Scientist: The target is the WbuC cupin-fold protein from *Magnetospirillum gryphiswaldense*, or one domain of it. Its sequence: MVPPMKTVTHATLADLAAEAAAAPRRRKNRNLHEHLDDPIQRLLNALEPGTYIRPHRHPDGVWELFTLLSGACSILVFDAQGVVTQRVDLAQDGTLAAEIPAGAWHGVVARRPGTVVIEVKPGPYVPGSFAAWAPEEGSDGAATCLDWLQRAQVGESFGHD
The starting binder is a 90-residue minibinder: MSAEELKAQLAAVRAQAEAAGSSSPQLERARESMLELAESILRHAGGNERYRRRVEQIQQAIQGMTDDQLIAYEDNLLEYLEQIVERLEQ

This is the structural model for those sequences.
Amino acid sequence: MVPPMKTVTHATLADLAAEAAAAPRRRKNRNLHEHLDDPIQRLLNALEPGTYIRPHRHPDGVWELFTLLSGACSILVFDAQGVVTQRVDLAQDGTLAAEIPAGAWHGVVARRPGTVVIEVKPGPYVPGSFAAWAPEEGSDGAATCLDWLQRAQVGESFGHD
Amino acid sequence: MSAEELKAQLAAVRAQAEAAGSSSPQLERARESMLELAESILRHAGGNERYRRRVEQIQQAIQGMTDDQLIAYEDNLLEYLEQIVERLEQ
């Protein structure tokens, strides 16, 4: 018997966004794939502007395609020293999707409440490496870094602007 | 352990993990509870090879993560376990 198609509706987005808004970390993911070792990983990520995703990179050929489903978010790419080399703003009336190249140091921030993206990336699941210049999630410096990520432009680095 | 008891355990572990923040002792307690939940799932699955392998991979990931990684990825790990529990109800 063929399993039913997995669907993402406007209600899916609203429910997940509400979960993110209620969560202490102010974000919530929802996997569409089933296994850690699925060769293609697909997930929804609901992000509130208050969530701090520590800048990081994935090893060994892991690109990440981000597609905006609701709200607005920004993707930043950094060099090894933490200088912003690219910034792409995703918006419903602008750029809809961006792919983070494999090996890139990157950050993601939500610019509006109710932001939900769908992410596609190769598997298997491997935790990322965090940028040494970026504060730990939950630390005293995290809020300051999040504020900086919201506004950082190409050529800037954390603590030098 | 019944499916209802697994669901209750999962909800309690999720709440504990979410409350831990960056506190190393609280994170360690959350890690232990996640591993206990995984063991409970294995016992409920009764040796089913499909679920055993999946749960063991998740256990290995939880055990190998640093505190920073656990903070960042615990929601994903718990979601994998939740999906298995939902399947075991069927």
């Amino acid at each position: 018997m063929v399993p039913p198609m997995k669907t993402v509706t406007h209600a899916t987005l609203a429910d997940l966004a509400a979960e993110a808004a209620a969560a202490p970390r102010r974000r919530k993911n929802r996997n569409l794939h089933e296994h850690l070792d699925d060769p293609i990983q697909r997930l929804l990520n609901a992000l509130e502007p208050g969530t701090y995703i520590r800048p990081h990179r994935h090893p060994d050929g892991v690109w990440e395609l981000f597609t905006l489903l609701s709200g607005a978010c920004s993707i930043l790419v950094f060099d090894a020293q933490g200088v912003v080399t690219q910034r792409v703003d995703l918006a419903q009336d602008g750029t809809l999707a961006a792919e983070i190249p494999a090996g890139a140091w990157h950050g993601v921030v939500a610019r509006r409440p109710g932001t939900v993206v769908i992410e596609v990336k190769p598997g298997p699941y491997v935790p990322g490496s965090f940028a040494a210049w970026a504060p730990e999630e939950g630390s005293d410096g995290a809020a300051t870094c999040l504020d900086w990520l919201q506004r950082a432009q190409v050529g800037e680095s954390f603590g030098h602007d | 352990m019944s499916a209802e008891e697994l669901k209750a355990q999962l909800a309690a572990v999720r709440a504990q993990a979410e409350a831990a923040g960056s506190s190393s002792p609280q994170l360690e307690r959350a890690r232990e509870s996640m591993l206990e939940l995984a063991e409970s799932i294995l016992r409920h699955a009764g040796g089913n090879e499909r679920y055993r392998r999946r749960v063991e991979q998740i256990q290995q990931a939880i055990q190998g993560m640093t505190d920073d990684q656990l903070i960042a990825y615990e929601d994903n790990l718990l979601e994998y376990l939740e999906q298995i529990v939902e399947r075991l109800e069927q």
How does it sit?

Colleague: Mostly through its helix 4, with help from helices 1 and 3. On helix 4, binder Y80 lies across target N31, H33, E34, H35 and L36, while E74 and D75 form salt bridges with target R25 and K28. Binder I71 touches E137, and Y73 touches Y125 and P127. From helix 3, R54 hydrogen-bonds to H35 and Q57 to D37. All of this, structures and binding effects alike, is plausible but only computed; nothing here has been measured.

Scientist: The first step joins three helix 4 substitutions, Q69L/I71K/Y80H. What happens?

Colleague: It is predicted to be neutral, so the starting design stays the best design so far. H80 keeps only N31 of the five target residues Y80 touched, though it hydrogen-bonds there. K71 loses contact with E137, while L69 keeps P127 and adds F130. The smaller ring at 80 probably covers less, but the contacts don't show what balances that loss.

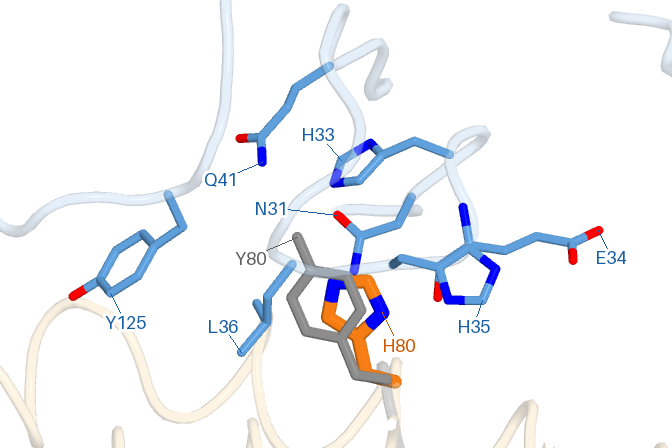
Y80H, with the old side chain in gray, the new one in orange and target residues N31, H33, E34, H35, L36, Q41 and Y125 in blue. Dashes in these pictures mark polar contacts in a single prediction; the description keeps to bonds found in a majority of the models.

Scientist: Next is R54V alone, on helix 3, facing target H35.

Colleague: Predicted affinity is lower, and the substitution is dropped. V54 still touches H35, but the hydrogen bond R54 made to it is gone. The likely reason is polarity: valine's side chain has nothing to hydrogen-bond with.

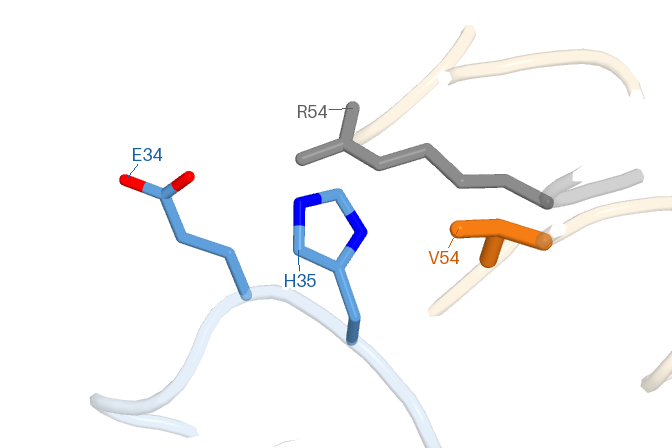
Close-up of R54V with target residues E34 and H35.

Scientist: And I71D/Y80N, two positions on helix 4?

Colleague: The calculation strongly disfavors this pair, so it is not kept. The model gives no reliable placement for the modified binder, so there are no new contacts to compare. What is at stake is I71's contact with E137 and Y80's broad coverage from N31 to L36. An acid near E137 and a small polar group in place of a large ring both look like poor replacements, but the pair can't be separated.

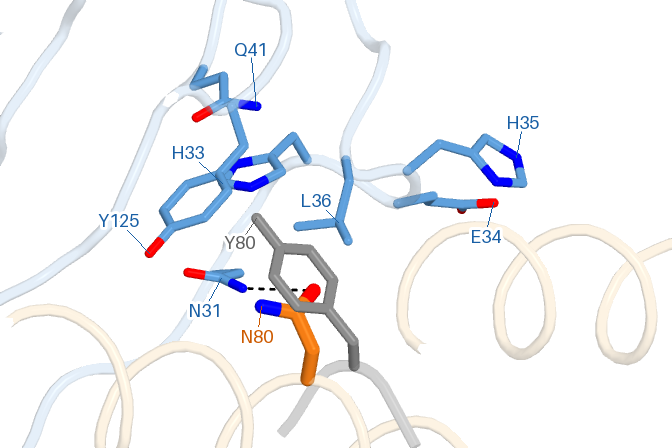
Close-up of Y80N with target residues N31, H33, E34, H35, L36, Q41 and Y125.

Scientist: Now S22N/N76Y/E79S, one substitution in the loop after helix 1 and two on helix 4.

Colleague: This step is predicted to be beneficial, and the trio becomes the best design so far. N76 made one hydrogen bond, to N29. Y76 touches N29, N31, H33, L43 and Y125, and its side chain hydrogen-bonds to H33 and Q41. S79 gives up E79's contacts with R30 and N31 but bonds to K28 and N29, and N22 now rests against G138. Tyrosine's large, partly polar ring probably suits this mixed surface, though the trio shares the credit.

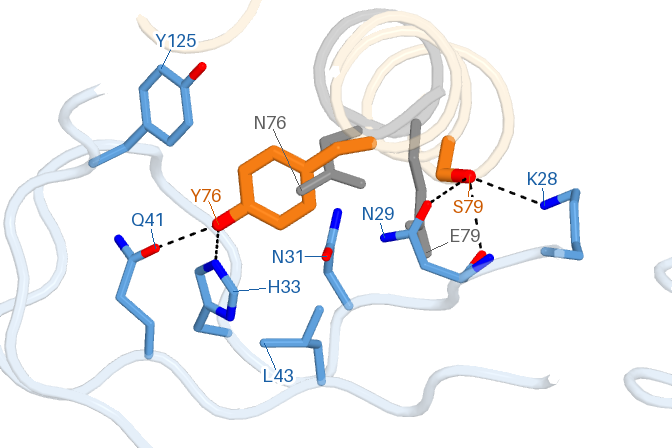
Close-up of N76Y and E79S with target residues K28, N29, N31, H33, Q41, L43 and Y125.

Scientist: With those three in place, what does Q57Y do on helix 3?

Colleague: It is expected to reduce affinity sharply, so Q57 stays. Q57 hydrogen-bonds to target D37; Y57 loses that bond and leans on L36 instead. Greasy contact with L36 apparently doesn't make up for leaving the acidic D37 without a partner.

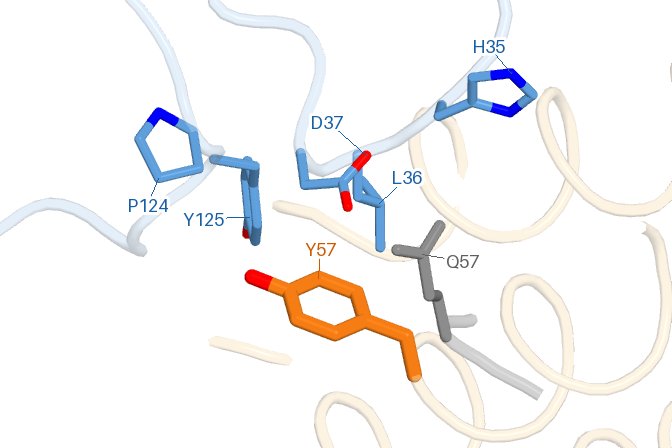
Close-up of Q57Y with target residues H35, L36, D37, P124 and Y125.

Scientist: Same position, but arginine: Q57R.

Colleague: The prediction is no real change, and glutamine is retained. R57 does engage D37, through a salt bridge, and adds contact with L36 and a hydrogen bond to the backbone of Y125. Elsewhere, binder E86 loses its salt bridge with target R30, which may offset the gain. Both neutral choices, Q and R, hold on to D37; tyrosine does not.

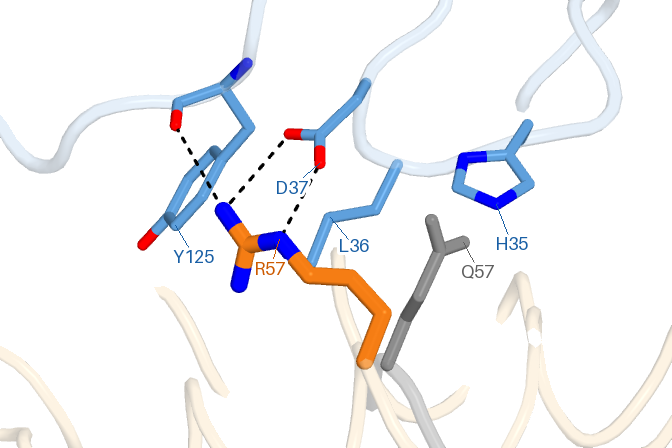
Close-up of Q57R with target residues H35, L36, D37 and Y125.

Scientist: Then D68E/I71H/Y76F, all on helix 4.

Colleague: Together they are predicted to impair binding, and none is carried forward. E68 repeats D68's contacts, including the salt bridge with the target's own R54. H71 loses touch with R25 but keeps E137. F76 still reaches N31, L43 and Y125, yet loses the side-chain hydrogen bonds to H33 and Q41. Phenylalanine lacks tyrosine's hydroxyl, so that loss is a plausible contributor, though not an isolated one.

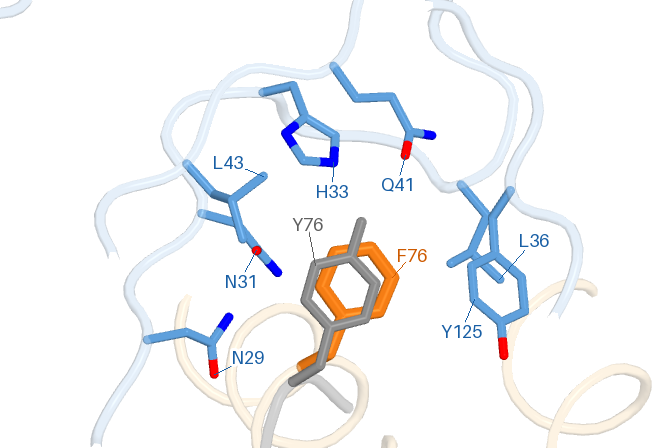
Close-up of Y76F with target residues N29, N31, H33, L36, Q41, L43 and Y125.

Scientist: What about A17G/R50K, on helices 1 and 3?

Colleague: The calculation disfavors it, and both original residues stay. Neither position does much at the interface: A17 and G17 alike only graze R25, and R50's slight contact with E34 disappears with lysine. S79 also trades its bonds to K28 and N29 for one to N31's backbone. These contacts don't clearly explain the drop.

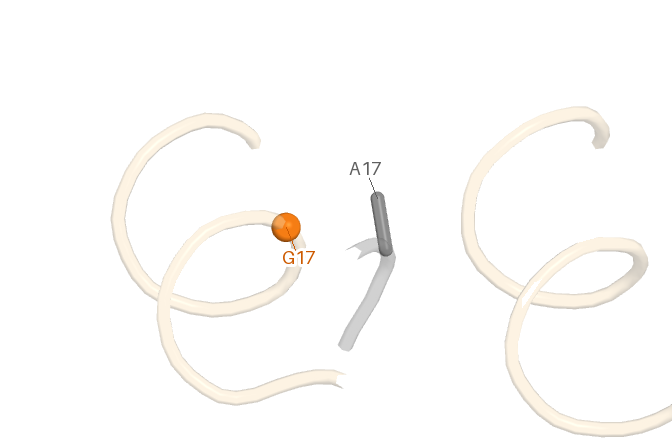
Close-up of A17G, where no target residue is close enough to be drawn.

Scientist: Y73D is a single substitution on helix 4, where the tyrosine touches P127 and bonds to G128's backbone.

Colleague: Predicted affinity is higher, so D73 joins the best design so far. The aspartate gives up P127 and G128 and instead hydrogen-bonds to target Y125. Q69 picks up the bond to G128's backbone, and A17 gains a backbone bond to R25, while S79 loses its bonds to K28 and N29. A small, polar side chain seems to fit beside Y125 better than a second bulky ring.

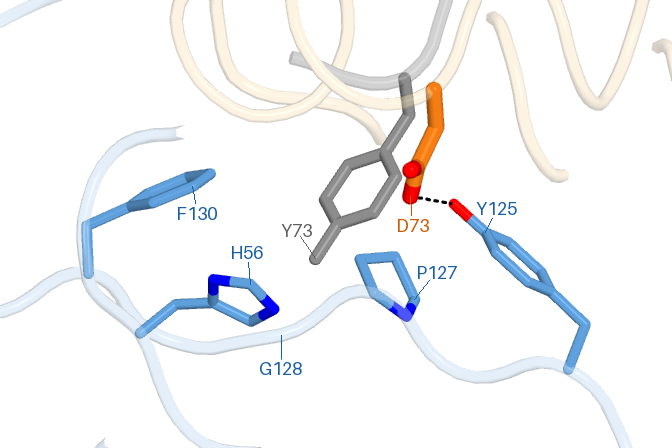
Close-up of Y73D with target residues H56, Y125, P127, G128 and F130.

Scientist: On top of that comes E18R/S79N, on helices 1 and 4.

Colleague: The pair is favored by the calculation and becomes the best design so far. R18 keeps E18's contact with P24, although it brings a positive charge near K28. N79 hydrogen-bonds to K28 and to N29's backbone and touches N31, where S79 had only a bond to N31's backbone. Asparagine is larger than serine and still polar, which may help it engage this strand, but the two effects aren't separated.

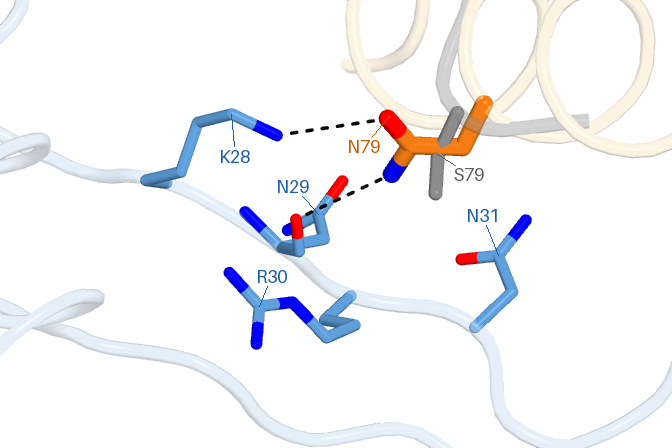
Close-up of S79N with target residues K28, N29, R30 and N31.

Scientist: Now R18E/A20Y/I71D. Two of these bring in acids.

Colleague: This is predicted to be strongly deleterious, and all three are rejected. The acids do find partners: E18 pairs with K28, and D71 with R25. But D71 also places a negative charge near E137, where I71 made uncharged contact, and that repulsion is a reasonable suspect. Y20 finds no steady contact, and the backbone bonds from A17 and G21 to R25 are lost.

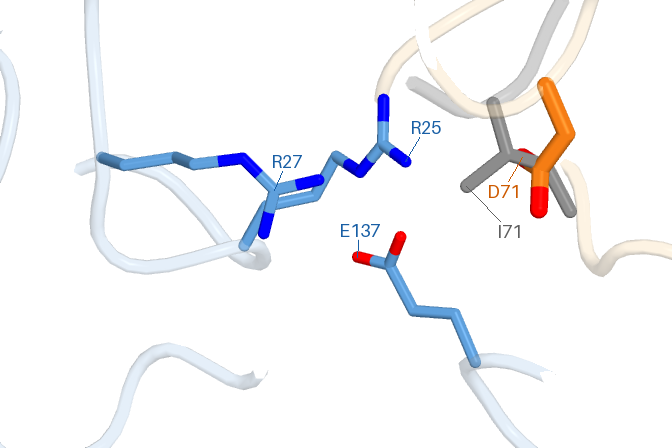
Close-up of I71D with target residues R25, R27 and E137.

Scientist: R14F/R18M/I71E puts a longer acid at 71 and removes both helix 1 arginines.

Colleague: Predicted affinity is lower again, though the fall is less severe, and the step is not kept. E71 touches E137 but carries the same charge, and I71's contact with R25 is gone. F14 only grazes K28, and M18 only grazes P24 and R25. Like charge near E137 again fits the result, but the helix 1 substitutions may share the blame.

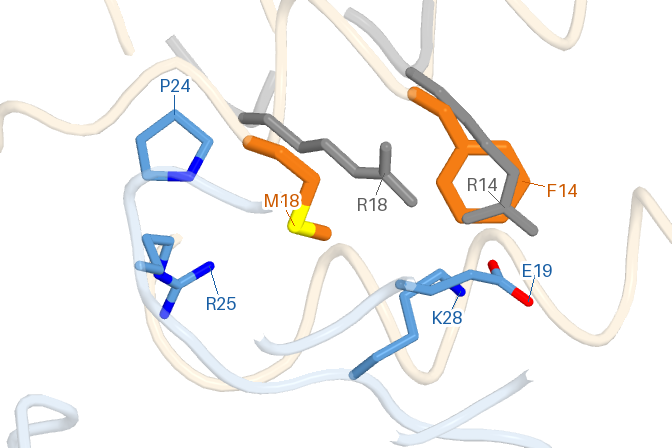
Close-up of R18M and R14F with target residues E19, P24, R25 and K28.

Scientist: And R14D/N79S/R87H, spread over helices 1 and 4?

Colleague: It is expected to reduce affinity by a large margin, so the best design so far is unchanged. D14 gains a salt bridge with K28. Against that, S79 loses N79's bonds to K28 and N29, and H87 loses R87's salt bridge with E34. Histidine is shorter and less reliably charged than arginine, a likely part of the cost, though no single substitution can be blamed.

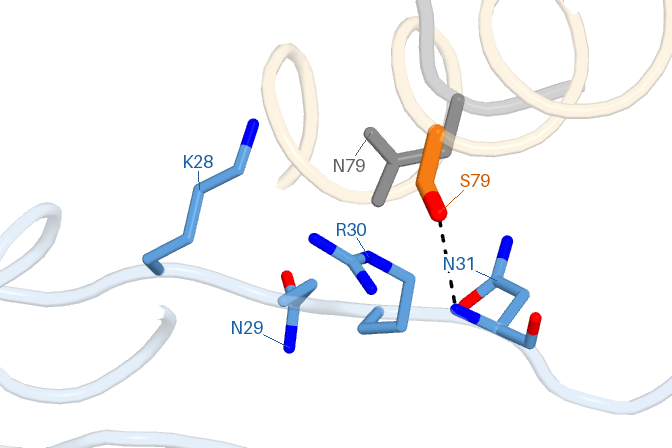
Close-up of N79S with target residues K28, N29, R30 and N31.

Scientist: Next, L27W/R54F/D73E, on helices 2, 3 and 4.

Colleague: The calculation disfavors this one heavily, and nothing from it is retained. F54 still touches H35 but drops R54's hydrogen bonds to H35 and to E34's backbone. As with valine, a nonpolar side chain can't replace them. E73 keeps D73's contacts with Y125, and W27 gains contact with R25, so the contacts point most readily to position 54, without proving it.

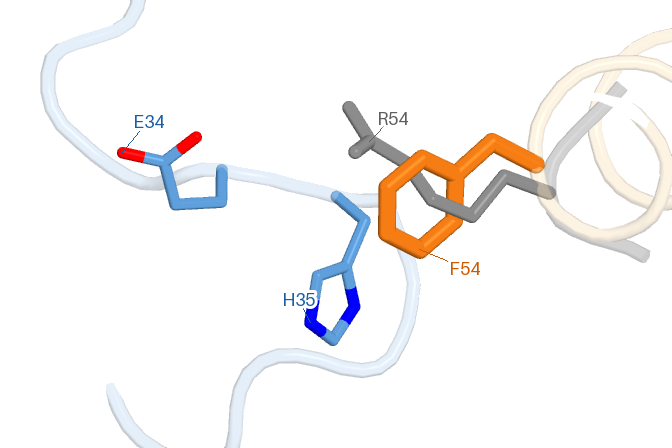
Close-up of R54F with target residues E34 and H35.

Scientist: D68P stands alone, and it removes the salt bridge with target R54.

Colleague: Even so, it is predicted to be neutral, and D68 stays. P68 keeps the contact with F130. The salt bridge disappears, but so does the like charge beside E136, and those two changes may roughly cancel.

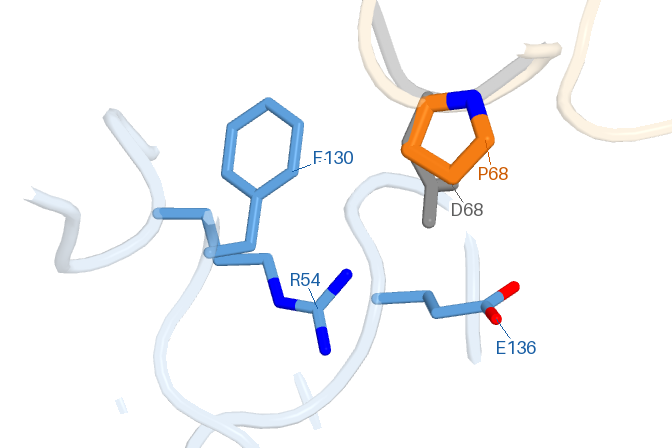
Close-up of D68P with target residues R54, F130 and E136.

Scientist: And S23D/I58V, in the loop and on helix 3?

Colleague: Binding is predicted to stay about level, so neither substitution is adopted. Position 23 has no steady contact before or after. V58 still touches L36, as expected of another nonpolar side chain, though R54 loses its bond to H35.

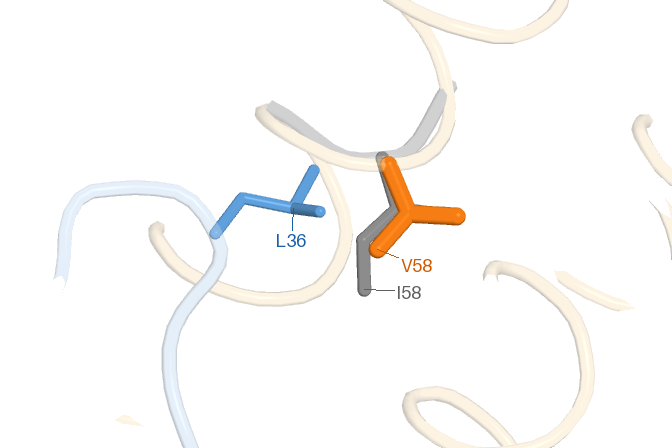
Close-up of I58V with target residue L36.

Scientist: That was the last step. Where does the design end up?

Colleague: The best design overall is the one from the E18R/S79N step. It differs from the start by E18R, S22N, Y73D, N76Y and E79N, and its predicted affinity is far higher: MSAEELKAQLAAVRAQARAAGNSSPQLERARESMLELAESILRHAGGNERYRRRVEQIQQAIQGMTDDQLIADEDYLLNYLEQIVERLEQ

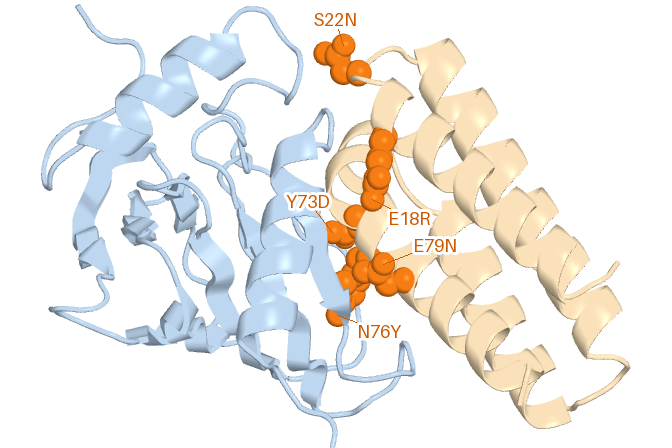
The whole final complex, target in pale blue and binder in pale orange, with the side chains that differ from the start as orange spheres.

Scientist: So what does this target want from a binder?

Colleague: The predictions favor a helix 4 that matches the target's strand residues. Position 76 does best with tyrosine, which combines broad contact with hydrogen bonds to H33 and Q41. Position 80 has its widest coverage with tyrosine, though histidine was tolerated in a mixed step. At 79, asparagine looks preferable to serine, but only from joint substitutions. A short acid suits 73, beside Y125; that gain is isolated.

Position 71 calls for a nonpolar residue: every step placing an acid there, near E137, is predicted to lose affinity, always in company. On helix 3, 54 needs arginine's hydrogen bonding, 57 needs a side chain that engages D37, and 58 needs a modest nonpolar one against L36. Position 68 is forgiving. E74 and D75, paired with R25 and K28, and R87, paired with E34, are worth keeping, though the first two were never varied.

The things to avoid are nonpolar replacements at 54, tyrosine at 57 and acids at 71. An added salt bridge is no guarantee either: several steps gained one and were still predicted to bind worse.